# Shaping a nanobody against Cas2

The starting design is a nanobody modelled against a helix of Cas2, a CRISPR-associated endoribonuclease from Pseudomonadota.

Target sequence: MKWIIAYDIADKKRLTRAHRYLRNIAIPLQNSTFLFSGSLKALETHFAVLTANLNAKEDDVRAYPLYGKLYNLGQRALPEGILLIDFPETHLARLPENP

Starting nanobody: QVQLQESGGGLVQAGGSLRLSCAASGYTFSSATMAWYRQAPGKEREFVAAILRGGSTNYADSVKGRFTISRDNAKNTVYLQMNSLKPEDTAVYYCAALDFEGGQFRIYWGQGTQVTVSS

Modelled complex:
Amino acid sequence: MKWIIAYDIADKKRLTRAHRYLRNIAIPLQNSTFLFSGSLKALETHFAVLTANLNAKEDDVRAYPLYGKLYNLGQRALPEGILLIDFPETHLARLPENP
Amino acid sequence: QVQLQESGGGLVQAGGSLRLSCAASGYTFSSATMAWYRQAPGKEREFVAAILRGGSTNYADSVKGRFTISRDNAKNTVYLQMNSLKPEDTAVYYCAALDFEGGQFRIYWGQGTQVTVSS
Repeated sequence: MKWIIAYDIADKKRLTRAHRYLRNIAIPLQNSTFLFSGSLKALETHFAVLTANLNAKEDDVRAYPLYGKLYNLGQRALPEGILLIDFPETHLARLPENP
Repeated sequence: QVQLQESGGGLVQAGGSLRLSCAASGYTFSSATMAWYRQAPGKEREFVAAILRGGSTNYADSVKGRFTISRDNAKNTVYLQMNSLKPEDTAVYYCAALDFEGGQFRIYWGQGTQVTVSS
């Protein structure tokens, strides 16, 4: 099962620690967003570990189950680590020139 | 109102054992992940052990094989059995309830209990 882990952490030290932990168990996608491959049980365990240094009033950590394909709107290269997983077909979409 | 109360801390000699308890009121443990954390003076709080809703357990490498987490849902209580204690285990130990249900992440912390392991 694949998950998008996204977080909004107010304190810089807590943010750095969370990022360091998540890089060890997931693939960075973009700012404060990771791709996690694992079971719900594994995800809950990782969240329990992250909780050691979170402030529940100021910080959010969320996991969204990922279904279907990745749709990429843009020209920037995909994160290097995404090529190491069995990820669904990537699609490029072109924005209209005149919205 | 959710309240968590740790007990069972104290002074123990290296190689000894201690059992921590965490009782909850105002919250039903059966729907939550329960976990223990510890914080030594001058150090960051660290994860010790967790027990998931289904009974699966996980441990920090530093305590694996020595500590056992368990829960009694009927008593709304979680336990941490600490064996083969070392001076490095000296810390304030915190119980927490981690609620992932209902689309909102909630953390309920206990007040902490001191564990001191003397050589």

Numbering runs sequentially along each chain, without an antibody scheme. The nanobody's framework residues Y37, F47 and W109 together cover target A48, V49, T51 and A52. Of its binding loops, CDR2 reaches target K41 and T45, while CDR3 lays L98, F100 and I107 across target E44, F47, A48 and T51. To one side, binder E44 forms a salt bridge with target R17.

All structures and binding outcomes here are computational estimates, and none has been measured. Each round mutates the working design, the best so far, and is compared with it.

## Round 1: Q104R

What does a positive charge in CDR3, Q104R, do?

Prediction: Q104R is computed to be neutral. Neither glutamine nor arginine keeps a steady contact with the target, so the charge appears to have no partner in this pose. The starting design stays.

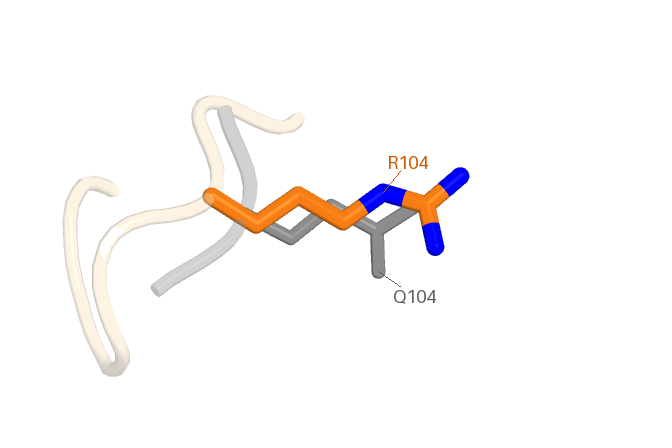
Q104R, with the old side chain gray and the new one orange; target residues, otherwise blue, are too distant to be drawn. Dashes in these pictures mark polar contacts in a single prediction; the description keeps to bonds found in a majority of the models.

## Round 2: S56D

How does an acidic side chain in CDR2, S56D, fare?

Prediction: The mutation is computed to be favorable. Serine offers target K41 a hydrogen bond, whereas aspartate rests against the lysine and forms a salt bridge. Pairing opposite charges is the likely source of the gain. S56D joins the working design.

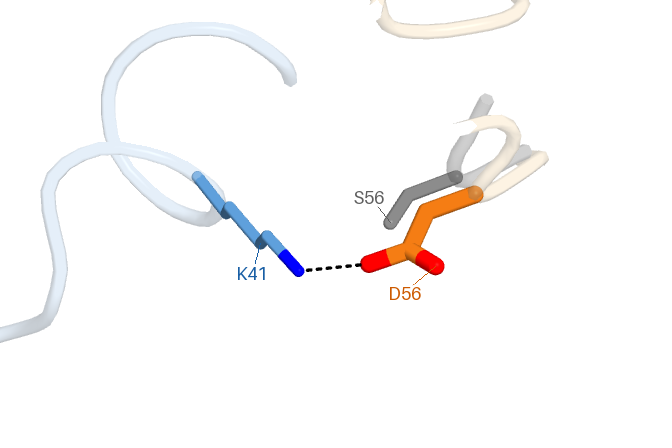
S56D beside target K41.

## Round 3: N58A+D99L+F100L+F105L

What happens when N58A accompanies three new CDR3 leucines, D99L+F100L+F105L?

Prediction: Together they are computed to be strongly unfavorable. In the working design, N58 touches target T45, both phenylalanines meet target F47, and D99 has no steady partner on Cas2. The variant cannot be placed reliably, so its contacts cannot tell us which mutation matters. The set is dropped.

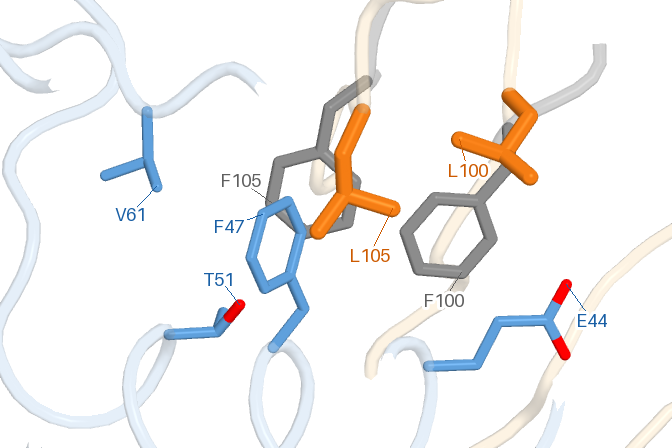
F100L and F105L overlaid on the earlier pose, with target E44, F47, T51 and V61.

## Round 4: F100L+F105L

And what about F100L+F105L alone?

Prediction: This pair is computed to be strongly favorable. Both leucines keep the contact with target F47. L105 trades target T51 for V61, on a strand, and makes a backbone-to-backbone hydrogen bond with it. Binder G103 gains a similar bond to target A63. Elsewhere, binder R45 bonds to the backbone of target L54, and binder L52 reaches target E44.

The smaller side chains may let CDR3 settle along the strand, though neither can be credited alone. The comparison also implicates N58A, D99L or both in round 3. F100L and F105L carry forward.

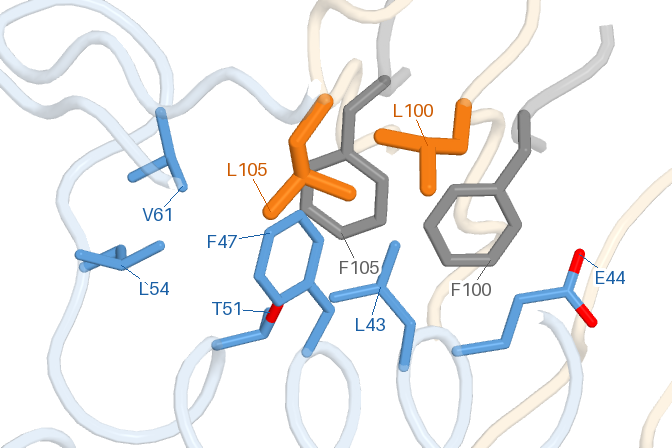
F100L and F105L among target L43, F47, T51, L54 and V61.

## Round 5: R53Y+L98D+L100M+G103Y

How does the interface respond to R53Y+L98D+L100M+G103Y?

Prediction: The combination is computed to be strongly unfavorable. Beforehand, R53 pairs with target E44, L98 covers target A48 and T51, L100 meets target F47, and G103 bonds to target A63. Afterward, no dependable pose emerges. Burying a charge at position 98 is one plausible cost. The working design stands.

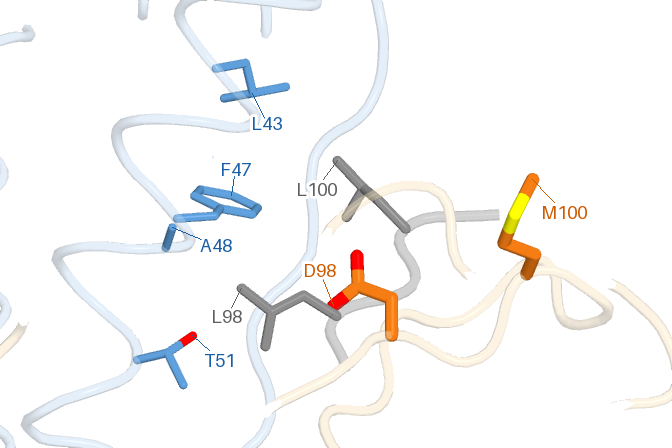
L98D and L100M overlaid on the earlier pose, with target L43, F47, A48 and T51.

## Round 6: L52K+R53T+L98Q+G103E

What comes of the polar replacements L52K+R53T+L98Q+G103E?

Prediction: They are computed to be strongly unfavorable. The set removes two leucines that lie against the helix, L52 at target K41 and E44, and L98 at target A48 and T51. Lost nonpolar contact may be responsible, but the new pose is too uncertain to tell. Nothing is kept.

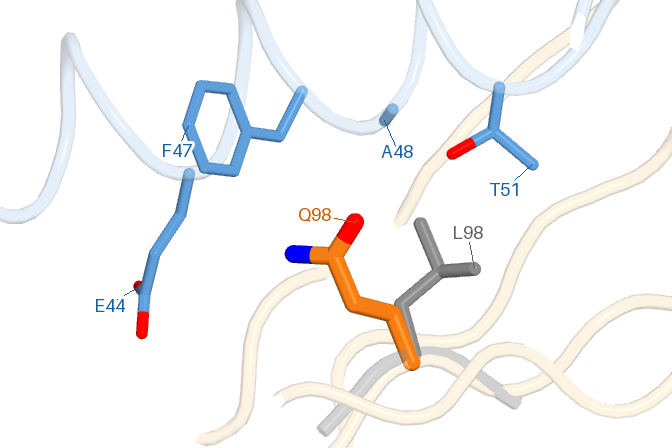
L98Q overlaid on the earlier pose, with target E44, F47, A48 and T51.

## Round 7: T33I+R53T+E101R+Q104R

What if all three loops change, through T33I+R53T+E101R+Q104R?

Prediction: This set is computed to be favorable. I33 sits against target E44, which T33 only grazes. T53 replaces arginine's salt bridge to that glutamate with close contact and hydrogen bonds from both backbone and side chain. R104 turns a hydrogen bond with target D60 into a salt bridge, although it lies near the like charge of target R62. R101, like E101, finds no lasting partner, and binder I107 gains target A56.

A closer fit around target E44 may help, but no mutation is isolated. All four enter the working design.

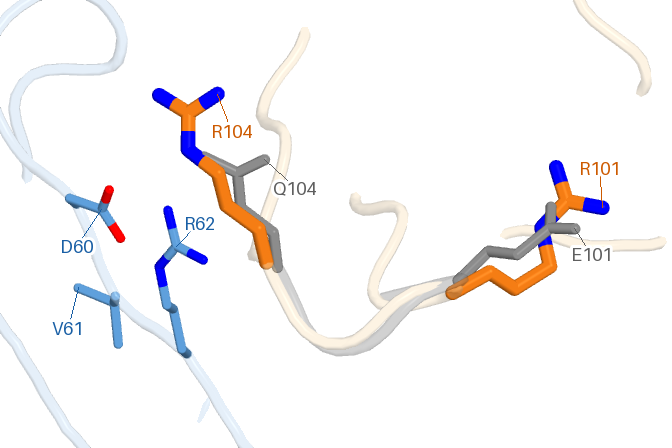
Q104R and E101R, with target D60, V61 and R62.

## Round 8: A50Q+L52Q+T53K+N58Y

Where does reworking CDR2 with A50Q+L52Q+T53K+N58Y lead?

Prediction: The result is computed to be strongly unfavorable. A50 only brushes target A48, but L52 lies against target K41 and E44, and T53 and N58 hydrogen-bond to target E44 and T45. Larger side chains could crowd this stretch, although there is no trustworthy pose to confirm it. The mutations are discarded.

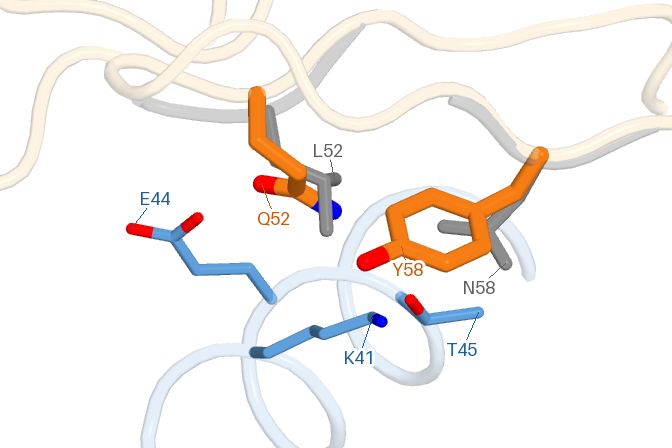
L52Q and N58Y overlaid on the earlier pose, with target K41, E44 and T45.

## Round 9: T53S+D56S+L98D+G103K

What follows when T53S+D56S+L98D+G103K redistributes charge?

Prediction: These mutations are computed to be strongly unfavorable, and are left behind. They remove the acid paired with target K41 and put one where L98 covers target A48 and T51. The variant's placement is unresolved. As in round 5, L98D is a suspect, but both sets also alter binder positions 53 and 103.

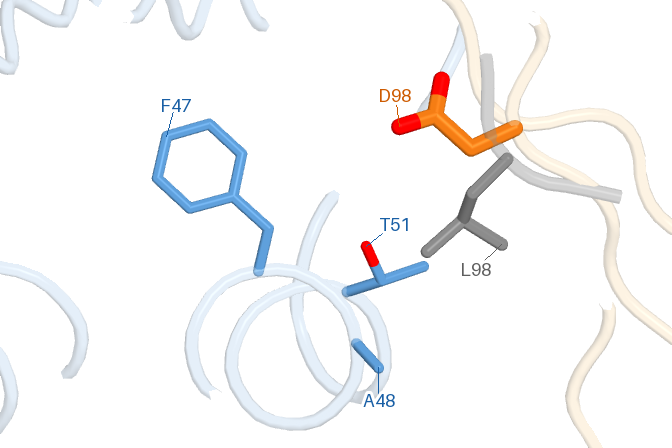
L98D overlaid on the earlier pose, with target F47, A48 and T51.

## Round 10: L100A

What does trimming one CDR3 side chain, L100A, do?

Prediction: L100A is computed to be strongly unfavorable. Leucine nestles against target L43 and F47, while alanine holds neither. Binder R45 also loses a hydrogen bond to the backbone of target A52. This single mutation suggests that the hydrophobic patch needs a side chain long enough to reach it. L100 stays.

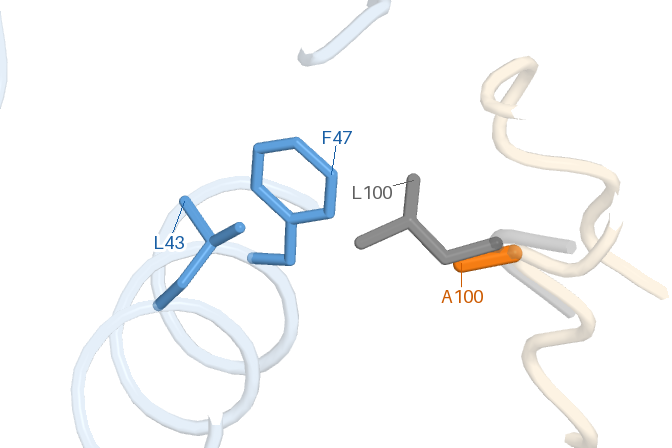
L100A beside target L43 and F47.

## Round 11: F29I+D56S+N58T+I107V

How does the scattered set F29I+D56S+N58T+I107V compare?

Prediction: It is computed to be about neutral. Position 29 has no steady target contact either way. S56 and T58 still touch target K41 and T45, but lose the salt bridge and hydrogen bond. V107 keeps target T51 while giving up target L54 and A56. The contacts do not explain why these losses cost so little, especially given round 2. The working design is unchanged.

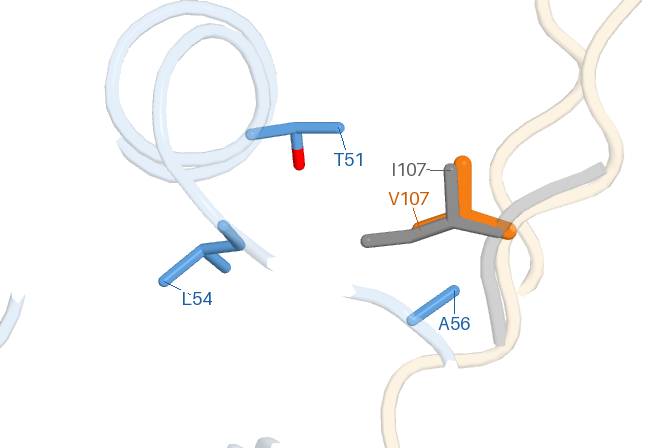
I107V with target T51, L54 and A56.

## Round 12: L52W+L98M

What happens with two different hydrophobic residues, L52W+L98M?

Prediction: The pair is computed to be strongly unfavorable. L52 fits against target K41 and E44, and L98 against target A48 and T51, but their replacements yield no convincing pose. Tryptophan's bulk or methionine's flexibility could be at fault, so hydrophobicity alone seems insufficient. Both leucines remain.

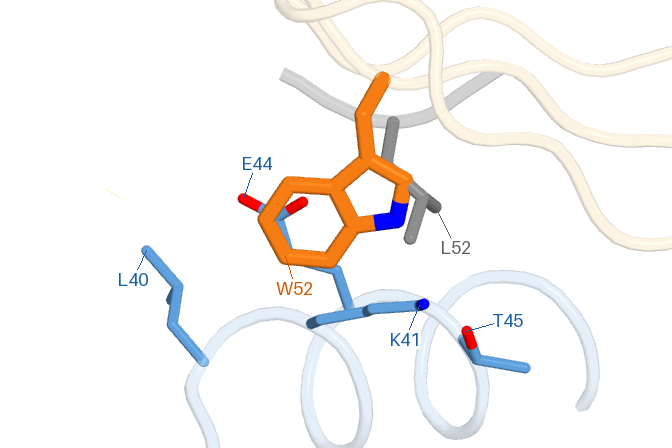
L52W overlaid on the earlier pose, with target L40, K41, E44 and T45.

## Round 13: G103L+L105F

What is the effect of G103L+L105F, which restores a phenylalanine to CDR3?

Prediction: The effect is computed to be strongly unfavorable. F105 still meets target F47 but loses both its packing and its backbone bond with target V61. Position 103 exchanges its bond to target A63 for one to target R62. Binder R45, R104 and I107 each shed a contact, though binder E44 gains a salt bridge to target K13.

Disrupted pairing with the strand is a likely cause, and either mutation could contribute. Neither is adopted.

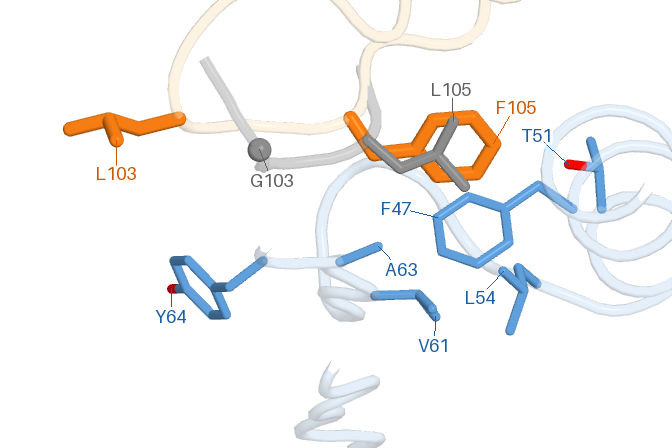
G103L and L105F with target F47, T51, V61, A63 and Y64.

## Round 14: R104K

Does exchanging one positive residue for another, R104K, matter?

Prediction: The swap is computed to make little difference. Lysine stays against target R62, still near its like charge, but lacks arginine's salt bridge to target D60. That bridge therefore seems to contribute little. The working design retains R104.

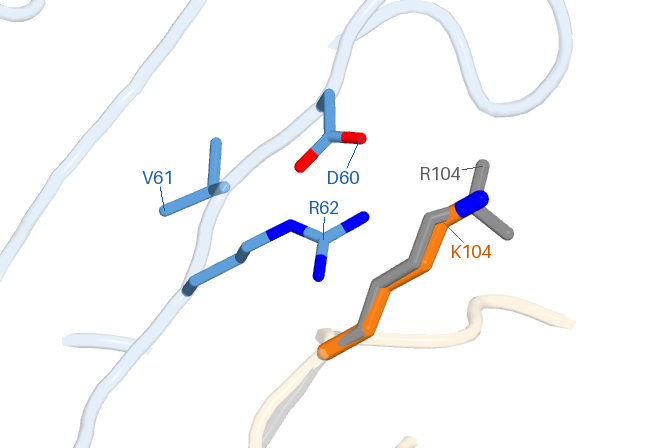
R104K beside target D60, V61 and R62.

## Round 15: L105V

How does the shorter side chain of L105V fare?

Prediction: Valine is computed to be strongly unfavorable. It preserves the contact with target F47 and the backbone bond to target V61, but no longer packs against the latter. Binder I107 loses target A56, while binder L100 picks up target E44. The backbone bond alone is apparently not enough, and leucine's reach from helix to strand seems to matter. L105 is kept.

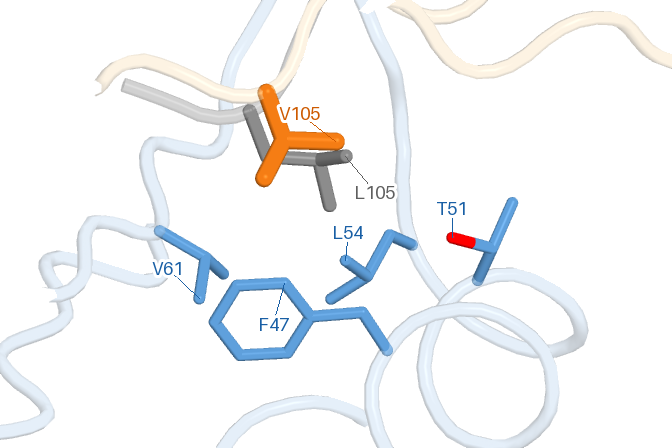
L105V among target F47, T51, L54 and V61.

## Round 16: D56N+L100Q

What do two amide side chains, D56N+L100Q, bring?

Prediction: They are computed to be strongly unfavorable. D56N removes the charge facing target K41, and L100Q makes the residue at target L43 and F47 polar. No reliable pose results. Rounds 10 and 11 make position 100 the likelier cause, without proving it. The pair is set aside.

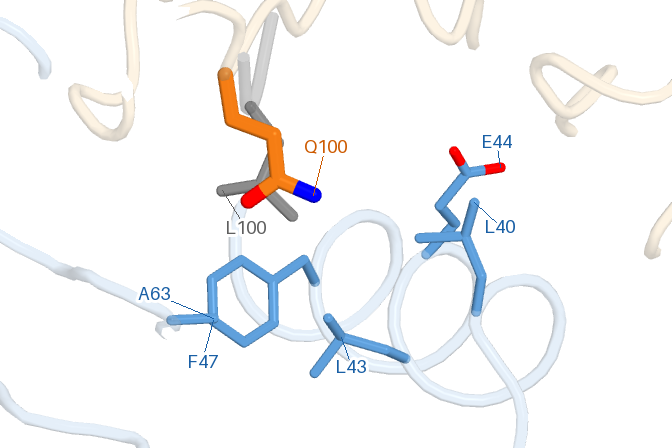
L100Q overlaid on the earlier pose, with target L40, L43, E44, F47 and A63.

## Round 17: I107N

What if I107N introduces a polar residue of similar size?

Prediction: I107N is computed to be strongly unfavorable. Isoleucine touches target T51, L54 and A56, and asparagine loses the leucine contact, while binder R45 gains a backbone hydrogen bond to target N53. Since valine is tolerated in round 11 with even less contact, polarity in a largely nonpolar spot is the more plausible explanation. I107 remains.

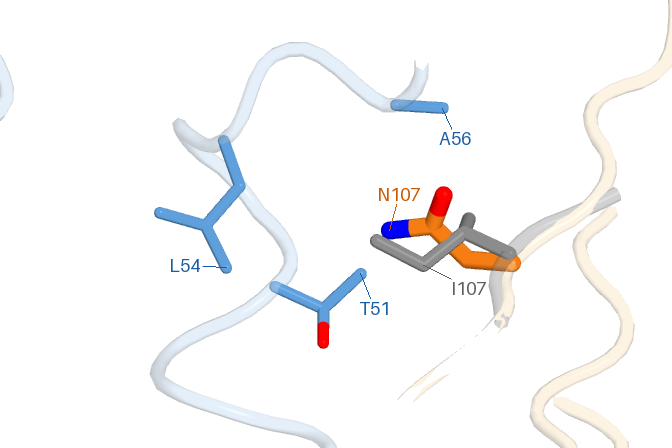
I107N with target T51, L54 and A56.

## Round 18: L52F+L100I+G103R+L105R

How does the design respond to L52F+L100I+G103R+L105R?

Prediction: The set is computed to be strongly unfavorable. It reshapes two leucines facing the helix and puts arginines where G103 and L105 bond to target A63 and V61. A charge beside target F47 and V61 could be costly, but without a credible pose this remains an inference. The working design holds.

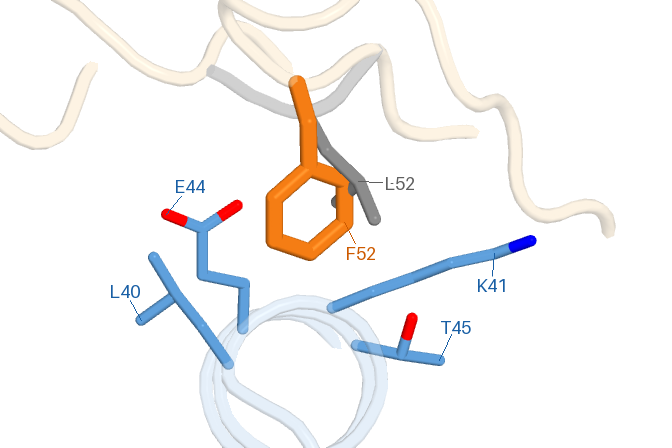
L52F overlaid on the earlier pose, with target L40, K41, E44 and T45.

## The resulting design: T33I+R53T+S56D+F100L+E101R+Q104R+F105L

The best design overall is the one reached in round 7. Its mutations are together computed to be strongly favorable relative to the start, and its interface is predicted with confidence.

Final nanobody: QVQLQESGGGLVQAGGSLRLSCAASGYTFSSAIMAWYRQAPGKEREFVAAILTGGDTNYADSVKGRFTISRDNAKNTVYLQMNSLKPEDTAVYYCAALDLRGGRLRIYWGQGTQVTVSS

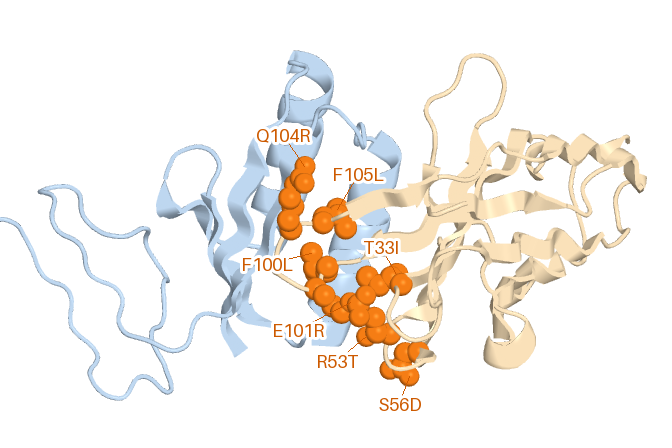
The final complex, with Cas2 pale blue, the nanobody pale orange and the side chains that differ from the start as orange spheres.

## What Cas2 wants from a binder

The predictions favor a hydrophobic CDR3 with closely fitted side chains. Leucine at 100 covers target L43 and F47, leucine at 105 spans target F47 and V61, and isoleucine at 107 meets target T51, L54 and A56. Single mutations support all three. The backbones of G103 and L105 pair with the target strand, while L98 and the framework aromatics cover the helix around target A48 and T51.

Around that core, the favored design surrounds target E44 with binder I33, L52 and a hydrogen-bonding T53, and offers target K41 an aspartate at 56. Salt bridges appear more negotiable than the core: D56 helps by itself but is dispensable in one combination, and the bridge from 104 can go with little predicted effect.

The predictions argue against shortening binder L100 or L105, or making position 107 polar. Every variant replacing binder L52, L98 or G103 also fares much worse, so those are prudent to keep, although none is tested alone.